Student: The target is a tRNA methyltransferase from Parageobacillus caldoxylosilyticus, possibly just one domain of it.

Target sequence: MNFYQQLVQQKLKTITPEELVSYSHDYNIPLTVEQAKKILHIARTNKINVFDPQERKKWVKELAKITSPQVAKKANELFLKFVNKK

Starting nanobody, numbered sequentially along the chain: QVQLQESGGGLVQPGGSLRLSCAASGSFFRPILMGWYRQTPGNQRELVATILLRTFTAYADSLKGRFTISRENAENTVYLQMNSLKPEDTAIYYCKYIVLLRNGNVDTYWGQGTQVTVSS

Here is the predicted structure of the unmutated complex.
Amino acid sequence: MNFYQQLVQQKLKTITPEELVSYSHDYNIPLTVEQAKKILHIARTNKINVFDPQERKKWVKELAKITSPQVAKKANELFLKFVNKK
Amino acid sequence: QVQLQESGGGLVQPGGSLRLSCAASGSFFRPILMGWYRQTPGNQRELVATILLRTFTAYADSLKGRFTISRENAENTVYLQMNSLKPEDTAIYYCKYIVLLRNGNVDTYWGQGTQVTVSS
């Protein structure tokens, strides 16, 4: 069961680009407001489930196009380290 | 390297309230998840409440409305306000942190547990 998936999906509907930038900077992931706008647009349009490995793989590619391969790799690695903890 | 200290447990009458605290100390960069679990004899630990990324709270469905998770502005202490306590809330309550360490690793830490007993 994906305990956090529904919570994240509900918050995704209302989060602003500025809030996303604030979260990313808290964890040393660089992001501009313009990049955050593009990320949120795509995430809301496609209703991406990052907890599904196949959807996450496609999302990481899109994130790399919007930001960079290095930023996308860092974000994905942090996410995977988190979800692999009990 | 990270140590968790729970406090605030004890004996309380039904209908009463308790506030649990969990302070984290040691060397880490930032909490990712802070939360509370509880365990009764013969059962697995069950989720009570969590805060993910400073703002995303989640609660076990059966506890909604009676318990509130919160944190200090300094982000090193998490609280559980428990109101309208019932005998079935009797358990050992554990805090859990998942933290980002300064070296970039992510690790899980548990407190030692604090006993909450709700009895007339």

Tutor: Every structure and binding outcome here is a computed prediction rather than a measurement.

Student: In the binder's CDR2, Leu53 rests against the target's Tyr27. What does L53S do?

Tutor: Predicted binding is far weaker than for the starting design, and the variant has no reliable pose. A small polar serine probably cannot replace leucine's hydrophobic contact with the ring. The starting design remains the running best.

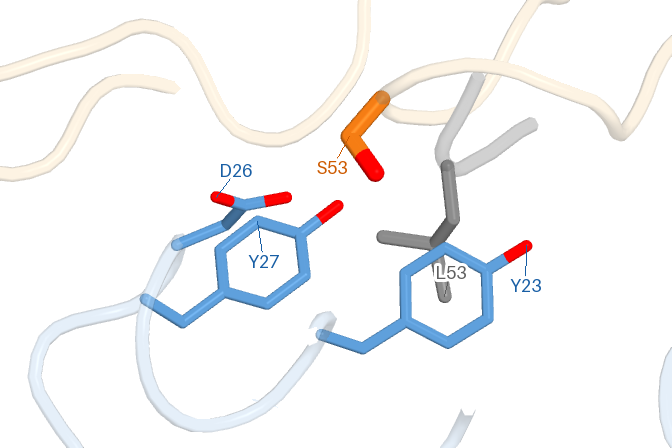
L53S beside the target's Tyr23, Asp26 and Tyr27, with the old side chain gray, the new one orange and target residues blue. The close-ups each come from a single predicted structure, whose polar contacts are dashed; a bond that most other predictions lack is treated as absent in the text.

Student: Arg30 in CDR1 lies against the target's Asp26 and Tyr27, and hydrogen-bonds to the Asp26 backbone. How does R30E fare?

Tutor: It ranks lower, so arginine stays. Glutamate touches the same residues but loses the hydrogen bond and brings a negative charge close to Asp26, which likely repels it. The binder's Phe56 also loses contact with the target's Tyr23.

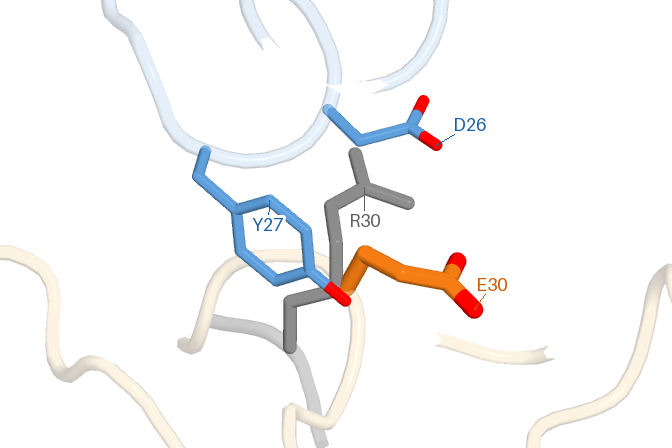
R30E with the target's Asp26 and Tyr27.

Student: Asn105 in CDR3 only grazes the target's Lys81. What about N105D?

Tutor: It is predicted to be tolerated, ranking about level with the running best, and is not carried forward. Aspartate forms a salt bridge with Lys81, but the attraction may only offset the cost of drawing the charges away from water.

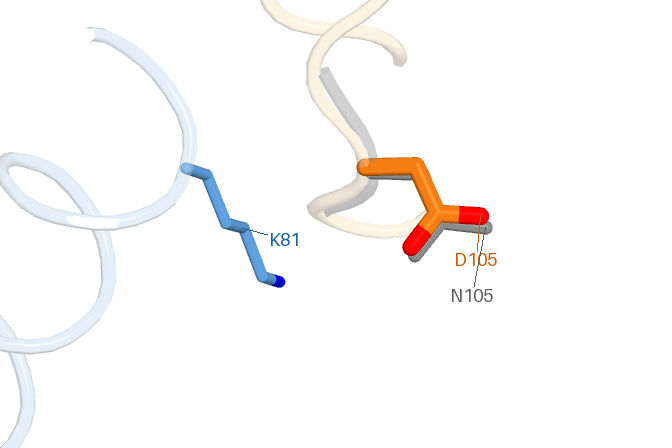
N105D with the target's Lys81.

Student: Thr55 in CDR2 hydrogen-bonds to the target's Tyr23. What happens with T55D?

Tutor: Predicted binding is stronger, and this becomes the running best. Aspartate keeps the hydrogen bond, while the binder's Leu52 gains contact with the target's Leu7. A short carboxylate may be a better partner for the tyrosine hydroxyl, helping the loop settle.

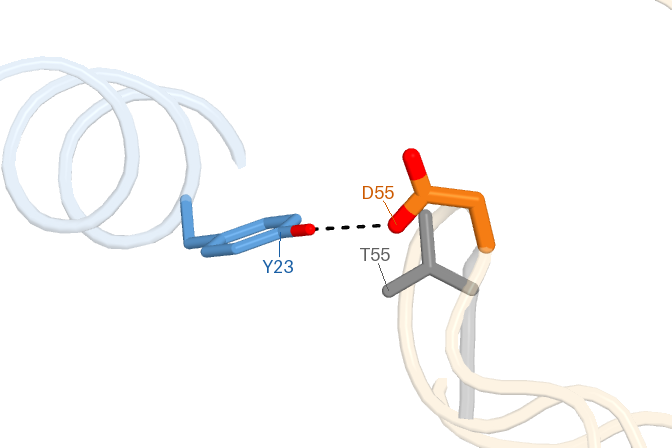
T55D with the target's Tyr23.

Student: Ala58 in CDR2 now touches the target's Phe3 and Leu7. How does A58Y compare?

Tutor: Predicted binding is essentially unchanged, and alanine stays. Tyrosine meets the same residues, so there seems to be room for a ring but no reward. In CDR3, Ile98 gains contact with the target's Lys86, and Thr108 replaces Val106 in hydrogen-bonding to the target's Lys85 backbone.

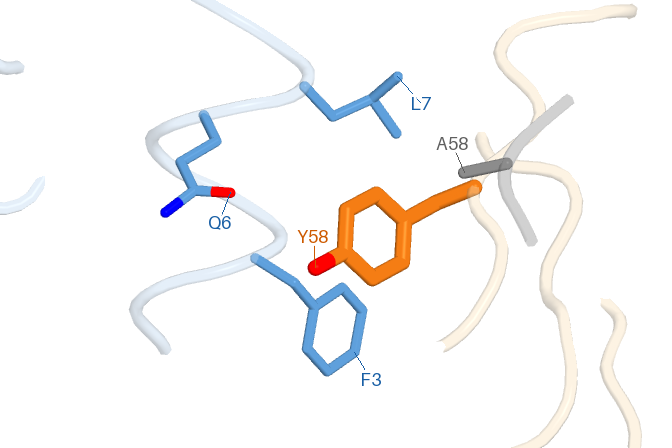
A58Y with the target's Phe3, Gln6 and Leu7.

Student: Ile32 in CDR1 sits against the target's Tyr27 and Phe82. And I32F?

Tutor: This mutation is predicted to be tolerated, with no clear gain, so it is not kept. Phenylalanine holds those contacts and also reaches the target's Leu78. Either hydrophobic side chain apparently covers this patch well enough.

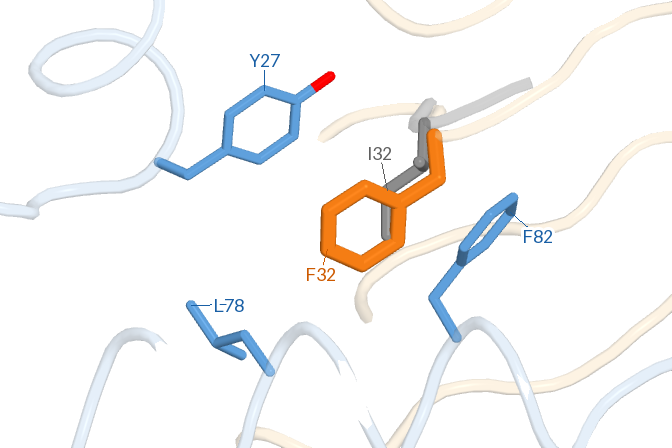
I32F with the target's Tyr27, Leu78 and Phe82.

Student: In the running best, the binder's Leu53 touches both Tyr23 and Tyr27 of the target. What comes of L53Y?

Tutor: It ranks far lower and is discarded. The new ring contacts Tyr27 but not Tyr23, and a salt bridge that appears between the binder's Asp55 and the target's Lys11 does not compensate. A flat ring probably fits these tyrosines less well than leucine's branched tip.

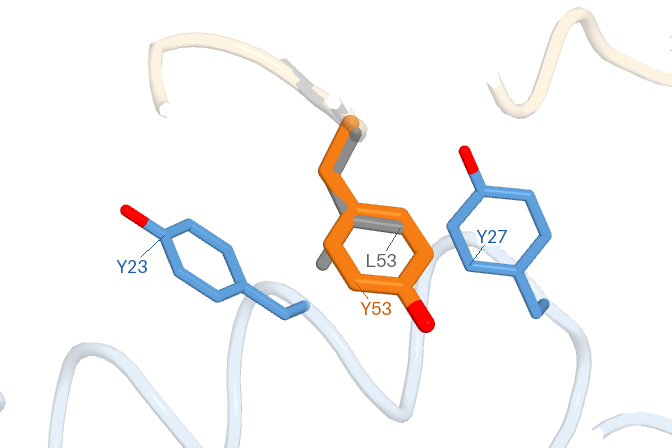
L53Y with the target's Tyr23 and Tyr27.

Student: And L53G, which removes the side chain touching those tyrosines?

Tutor: It is predicted to diminish binding, so leucine stays. Glycine only brushes Tyr27, and the lost packing is the likely cost. The drop is smaller than with serine or tyrosine, a difference the contacts do not explain.

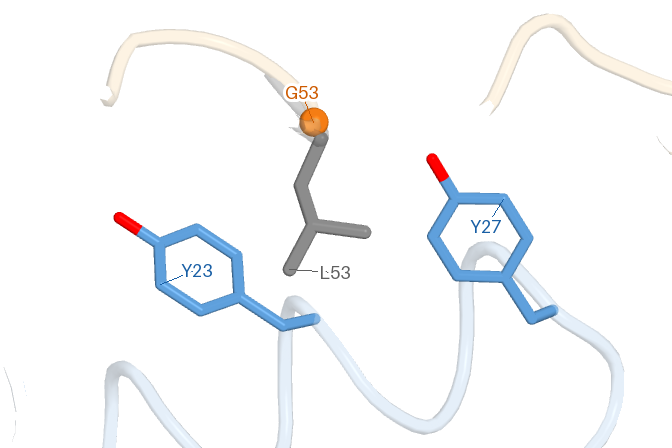
L53G with the target's Tyr23 and Tyr27.

Student: Ile98 in CDR3 leans on the target's Phe82 and Lys85. What does I98V do?

Tutor: It is predicted to be advantageous and joins T55D in the running best. Valine keeps those contacts, and the hydrogen bond to the Lys85 backbone passes from the binder's Val106 to Thr108. Trimming a carbon may let CDR3 sit more comfortably. The bond swap alone is an unlikely explanation, since A58Y shows it without a gain.

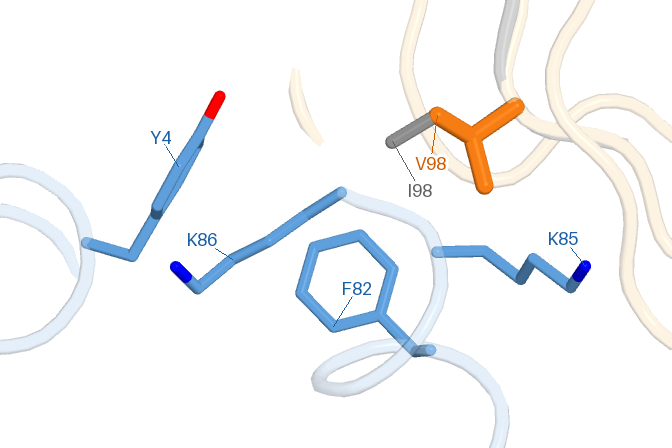
I98V with the target's Tyr4, Phe82, Lys85 and Lys86.

Student: Lys96 in CDR3 now makes only glancing contact with the target's Tyr4 and Lys86. How about K96I?

Tutor: It is predicted to be severely damaging, with no dependable pose, and is dropped. Such faint contacts do not explain the loss. The lysine may support the shape of CDR3 or the local charge balance.

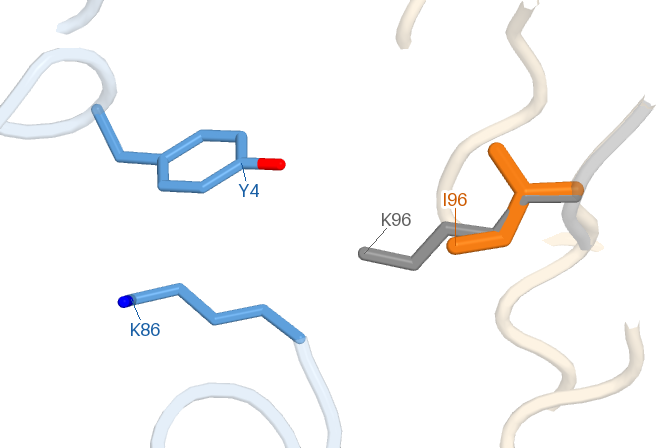
K96I laid onto the earlier design's pose, with the target's Tyr4 and Lys86.

Student: Leu52 in CDR2 contacts the target's Leu7 and Phe82. What is the result of L52G?

Tutor: Predicted binding is much weaker, and no trustworthy pose emerges, so leucine is retained. It links hydrophobic residues far apart in the target's sequence, and glycine would likely leave a gap there while loosening the loop.

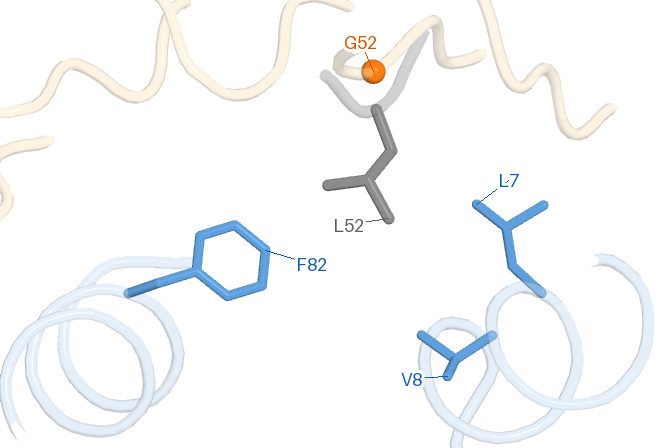
L52G laid onto the earlier design's pose, with the target's Leu7, Val8 and Phe82.

Student: Back at the binder's Leu53, against the target's Tyr23 and Tyr27, what does L53R give?

Tutor: It ranks far below the running best, and its placement on the target is uncertain. Arginine can stack on aromatic rings, but this spot seems to prefer a compact hydrophobic group. Leucine stays, having outranked small, aromatic and charged replacements.

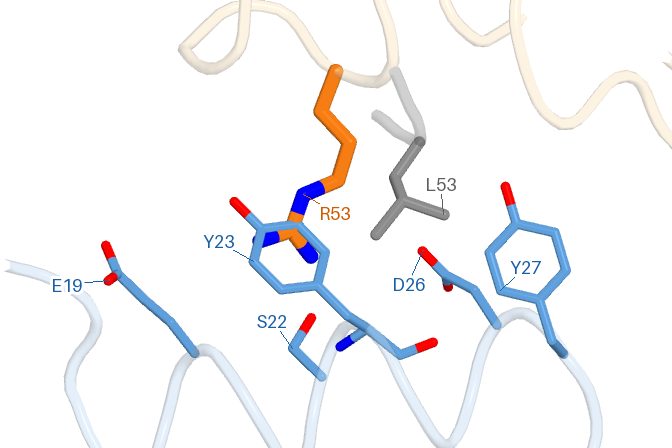
L53R laid onto the earlier design's pose, with the target's Glu19, Ser22, Tyr23, Asp26 and Tyr27.

Student: Phe56 in CDR2 lies against the target's Leu7, Lys11 and Tyr23. What about F56I?

Tutor: It is predicted to boost binding and enters the running best alongside T55D and I98V. Isoleucine keeps the same partners, and the binder's Leu100 in CDR3 now meets the target's Leu78. The smaller, branched side chain may let the whole binder sit more snugly.

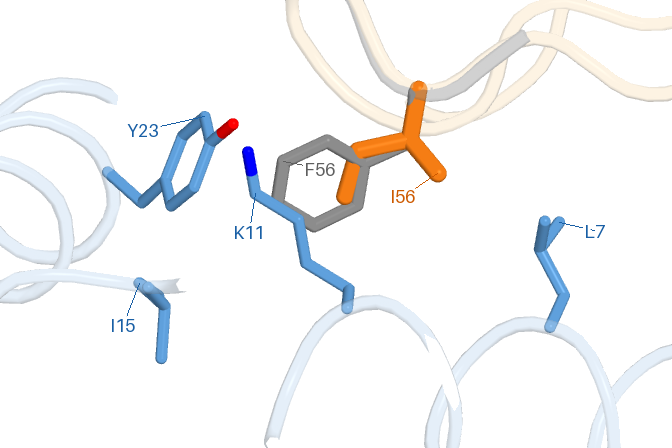
F56I with the target's Leu7, Lys11, Ile15 and Tyr23.

Student: Val106 in CDR3 rests on the target's Lys81 and Lys85. How does V106Q do?

Tutor: It ranks much lower and is not kept. Glutamine touches Lys81, Phe82 and Lys85 and hydrogen-bonds to the target's backbone at Leu78 and Phe82, while its own backbone bonds to Lys85. The binder's Phe29 and Asn105 gain contacts too. However, its Ile32, Leu52 and Val98 lose their contacts with the target's Tyr27, Leu7 and Phe82, respectively. The new polar bonds seem to come at the expense of more valuable hydrophobic packing.

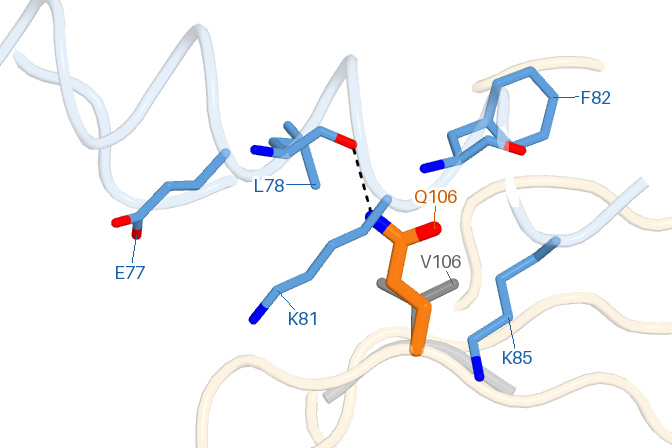
V106Q with the target's Glu77, Leu78, Lys81, Phe82 and Lys85.

Student: The binder's Asp55 both touches and hydrogen-bonds to the target's Tyr23. What happens with D55E?

Tutor: Predicted binding is weaker, so aspartate stays. Glutamate keeps the hydrogen bond and forms a salt bridge with the target's Lys11, but also approaches its negative Glu19. The binder's Ile56 parts from Tyr23, and its Leu100 from the target's Leu78. The extra length probably brings repulsion and disturbs the packing.

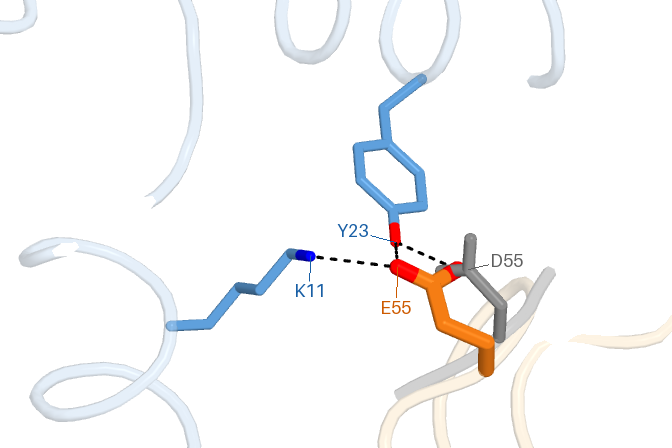
D55E with the target's Lys11 and Tyr23.

Student: Leu33 in CDR1 contacts the target's Tyr4 and Phe82. And L33N?

Tutor: It is predicted to diminish binding sharply, leaves no convincing pose, and is set aside. Asparagine is close to leucine in size, so the likely problem is placing a polar amide against an aromatic patch.

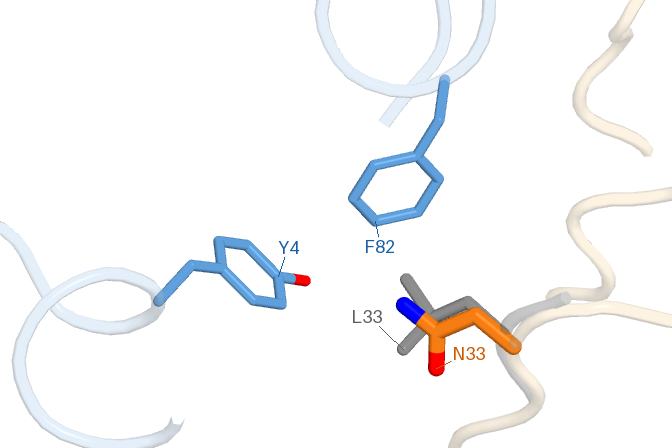
L33N laid onto the earlier design's pose, with the target's Tyr4 and Phe82.

Student: The binder's Lys96 now just skims the target's Lys86. What does reversing its charge with K96E do?

Tutor: The variant ranks far lower, and lysine stays. Glutamate forms a salt bridge with the target's Lys85, and the binder's Tyr37 gains a hydrogen bond to the target's Tyr4. But the binder's Asp107 loses its salt bridge to Lys85, and Thr108 its bond to that residue's backbone. Taken with K96I, this suggests that Lys96 helps organize CDR3 against the target.

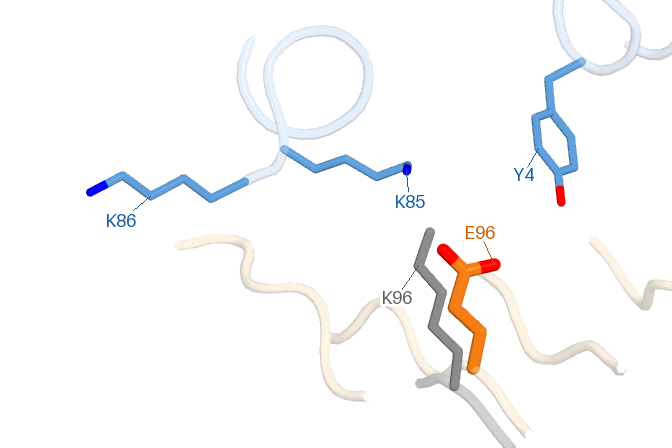
K96E with the target's Tyr4, Lys85 and Lys86.

Student: What about D55Y, replacing the binder's aspartate that touches and hydrogen-bonds to the target's Tyr23?

Tutor: It is predicted to be highly damaging, with no credible pose, so the running best stands. A bulky ring probably cannot reproduce that close bond. Threonine, glutamate and tyrosine all trail aspartate, suggesting that both short reach and a carboxylate matter.

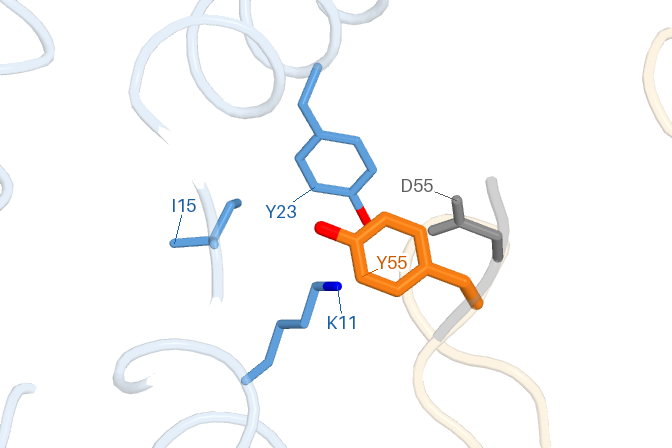
D55Y laid onto the earlier design's pose, with the target's Lys11, Ile15 and Tyr23.

Student: The binder's Ala58 still touches the target's Phe3 and Leu7. How does A58M fare?

Tutor: It ranks lower and is not adopted. Methionine contacts the same residues, so the contacts do not explain the drop. Since tyrosine is tolerated here, bulk alone is an unlikely cause, though pinning down a flexible chain may carry a cost.

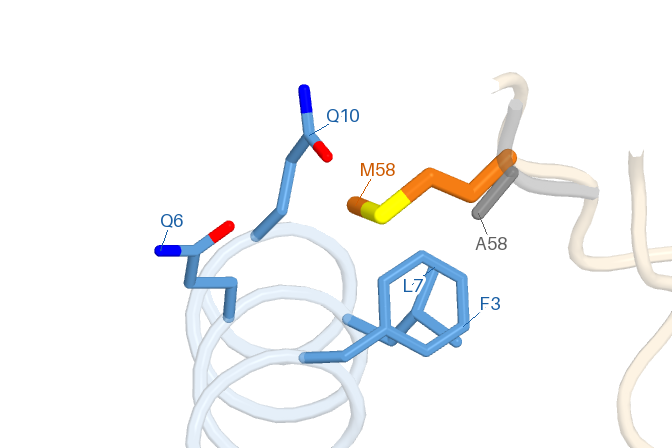
A58M with the target's Phe3, Gln6, Leu7 and Gln10.

Student: Which design is best overall?

Tutor: The one carrying T55D, F56I and I98V. Its predicted binding is far stronger than that of the starting design, and its interface is modelled with confidence.

Final sequence: QVQLQESGGGLVQPGGSLRLSCAASGSFFRPILMGWYRQTPGNQRELVATILLRDITAYADSLKGRFTISRENAENTVYLQMNSLKPEDTAIYYCKYVVLLRNGNVDTYWGQGTQVTVSS

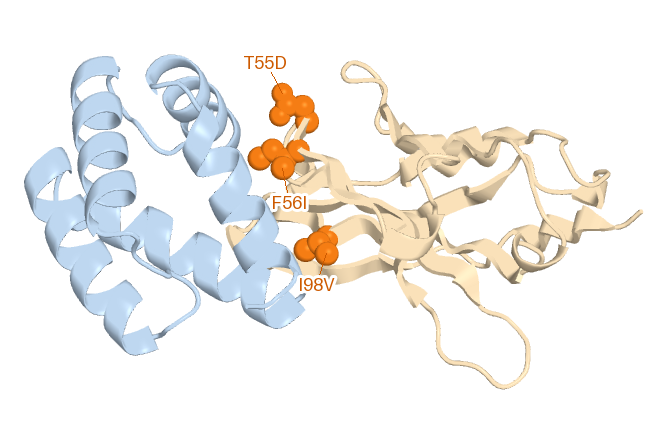
The whole final complex, with the target pale blue, the binder pale orange and the side chains that differ from the start as orange spheres.

Student: So what does this target want from a binder?

Tutor: The predictions favor compact hydrophobic side chains over its largely aromatic, helical surface. That means binder leucines at 33 against the target's Tyr4 and Phe82, at 52 against Leu7 and Phe82, and at 53 against Tyr23 and Tyr27. Isoleucine is preferred to phenylalanine at 56 and valine to isoleucine at 98, while valine suits 106. Binder positions 32 and 58 accept a ring without benefit.

Among the binder's polar residues, they favor Asp55 bonding to the target's Tyr23, Arg30 beside the target's Asp26, and Lys96 despite its faint direct contact. The model also pairs the binder's Arg54 with the target's Asp26 and its Asp107 with the target's Lys85, though no variant tests those binder positions.

They disfavor removing the key leucines or making them polar, putting an acid at 30 or 96, and lengthening the side chain at 55 or placing methionine at 58. Above all, they argue against trading established hydrophobic packing for extra hydrogen bonds or salt bridges.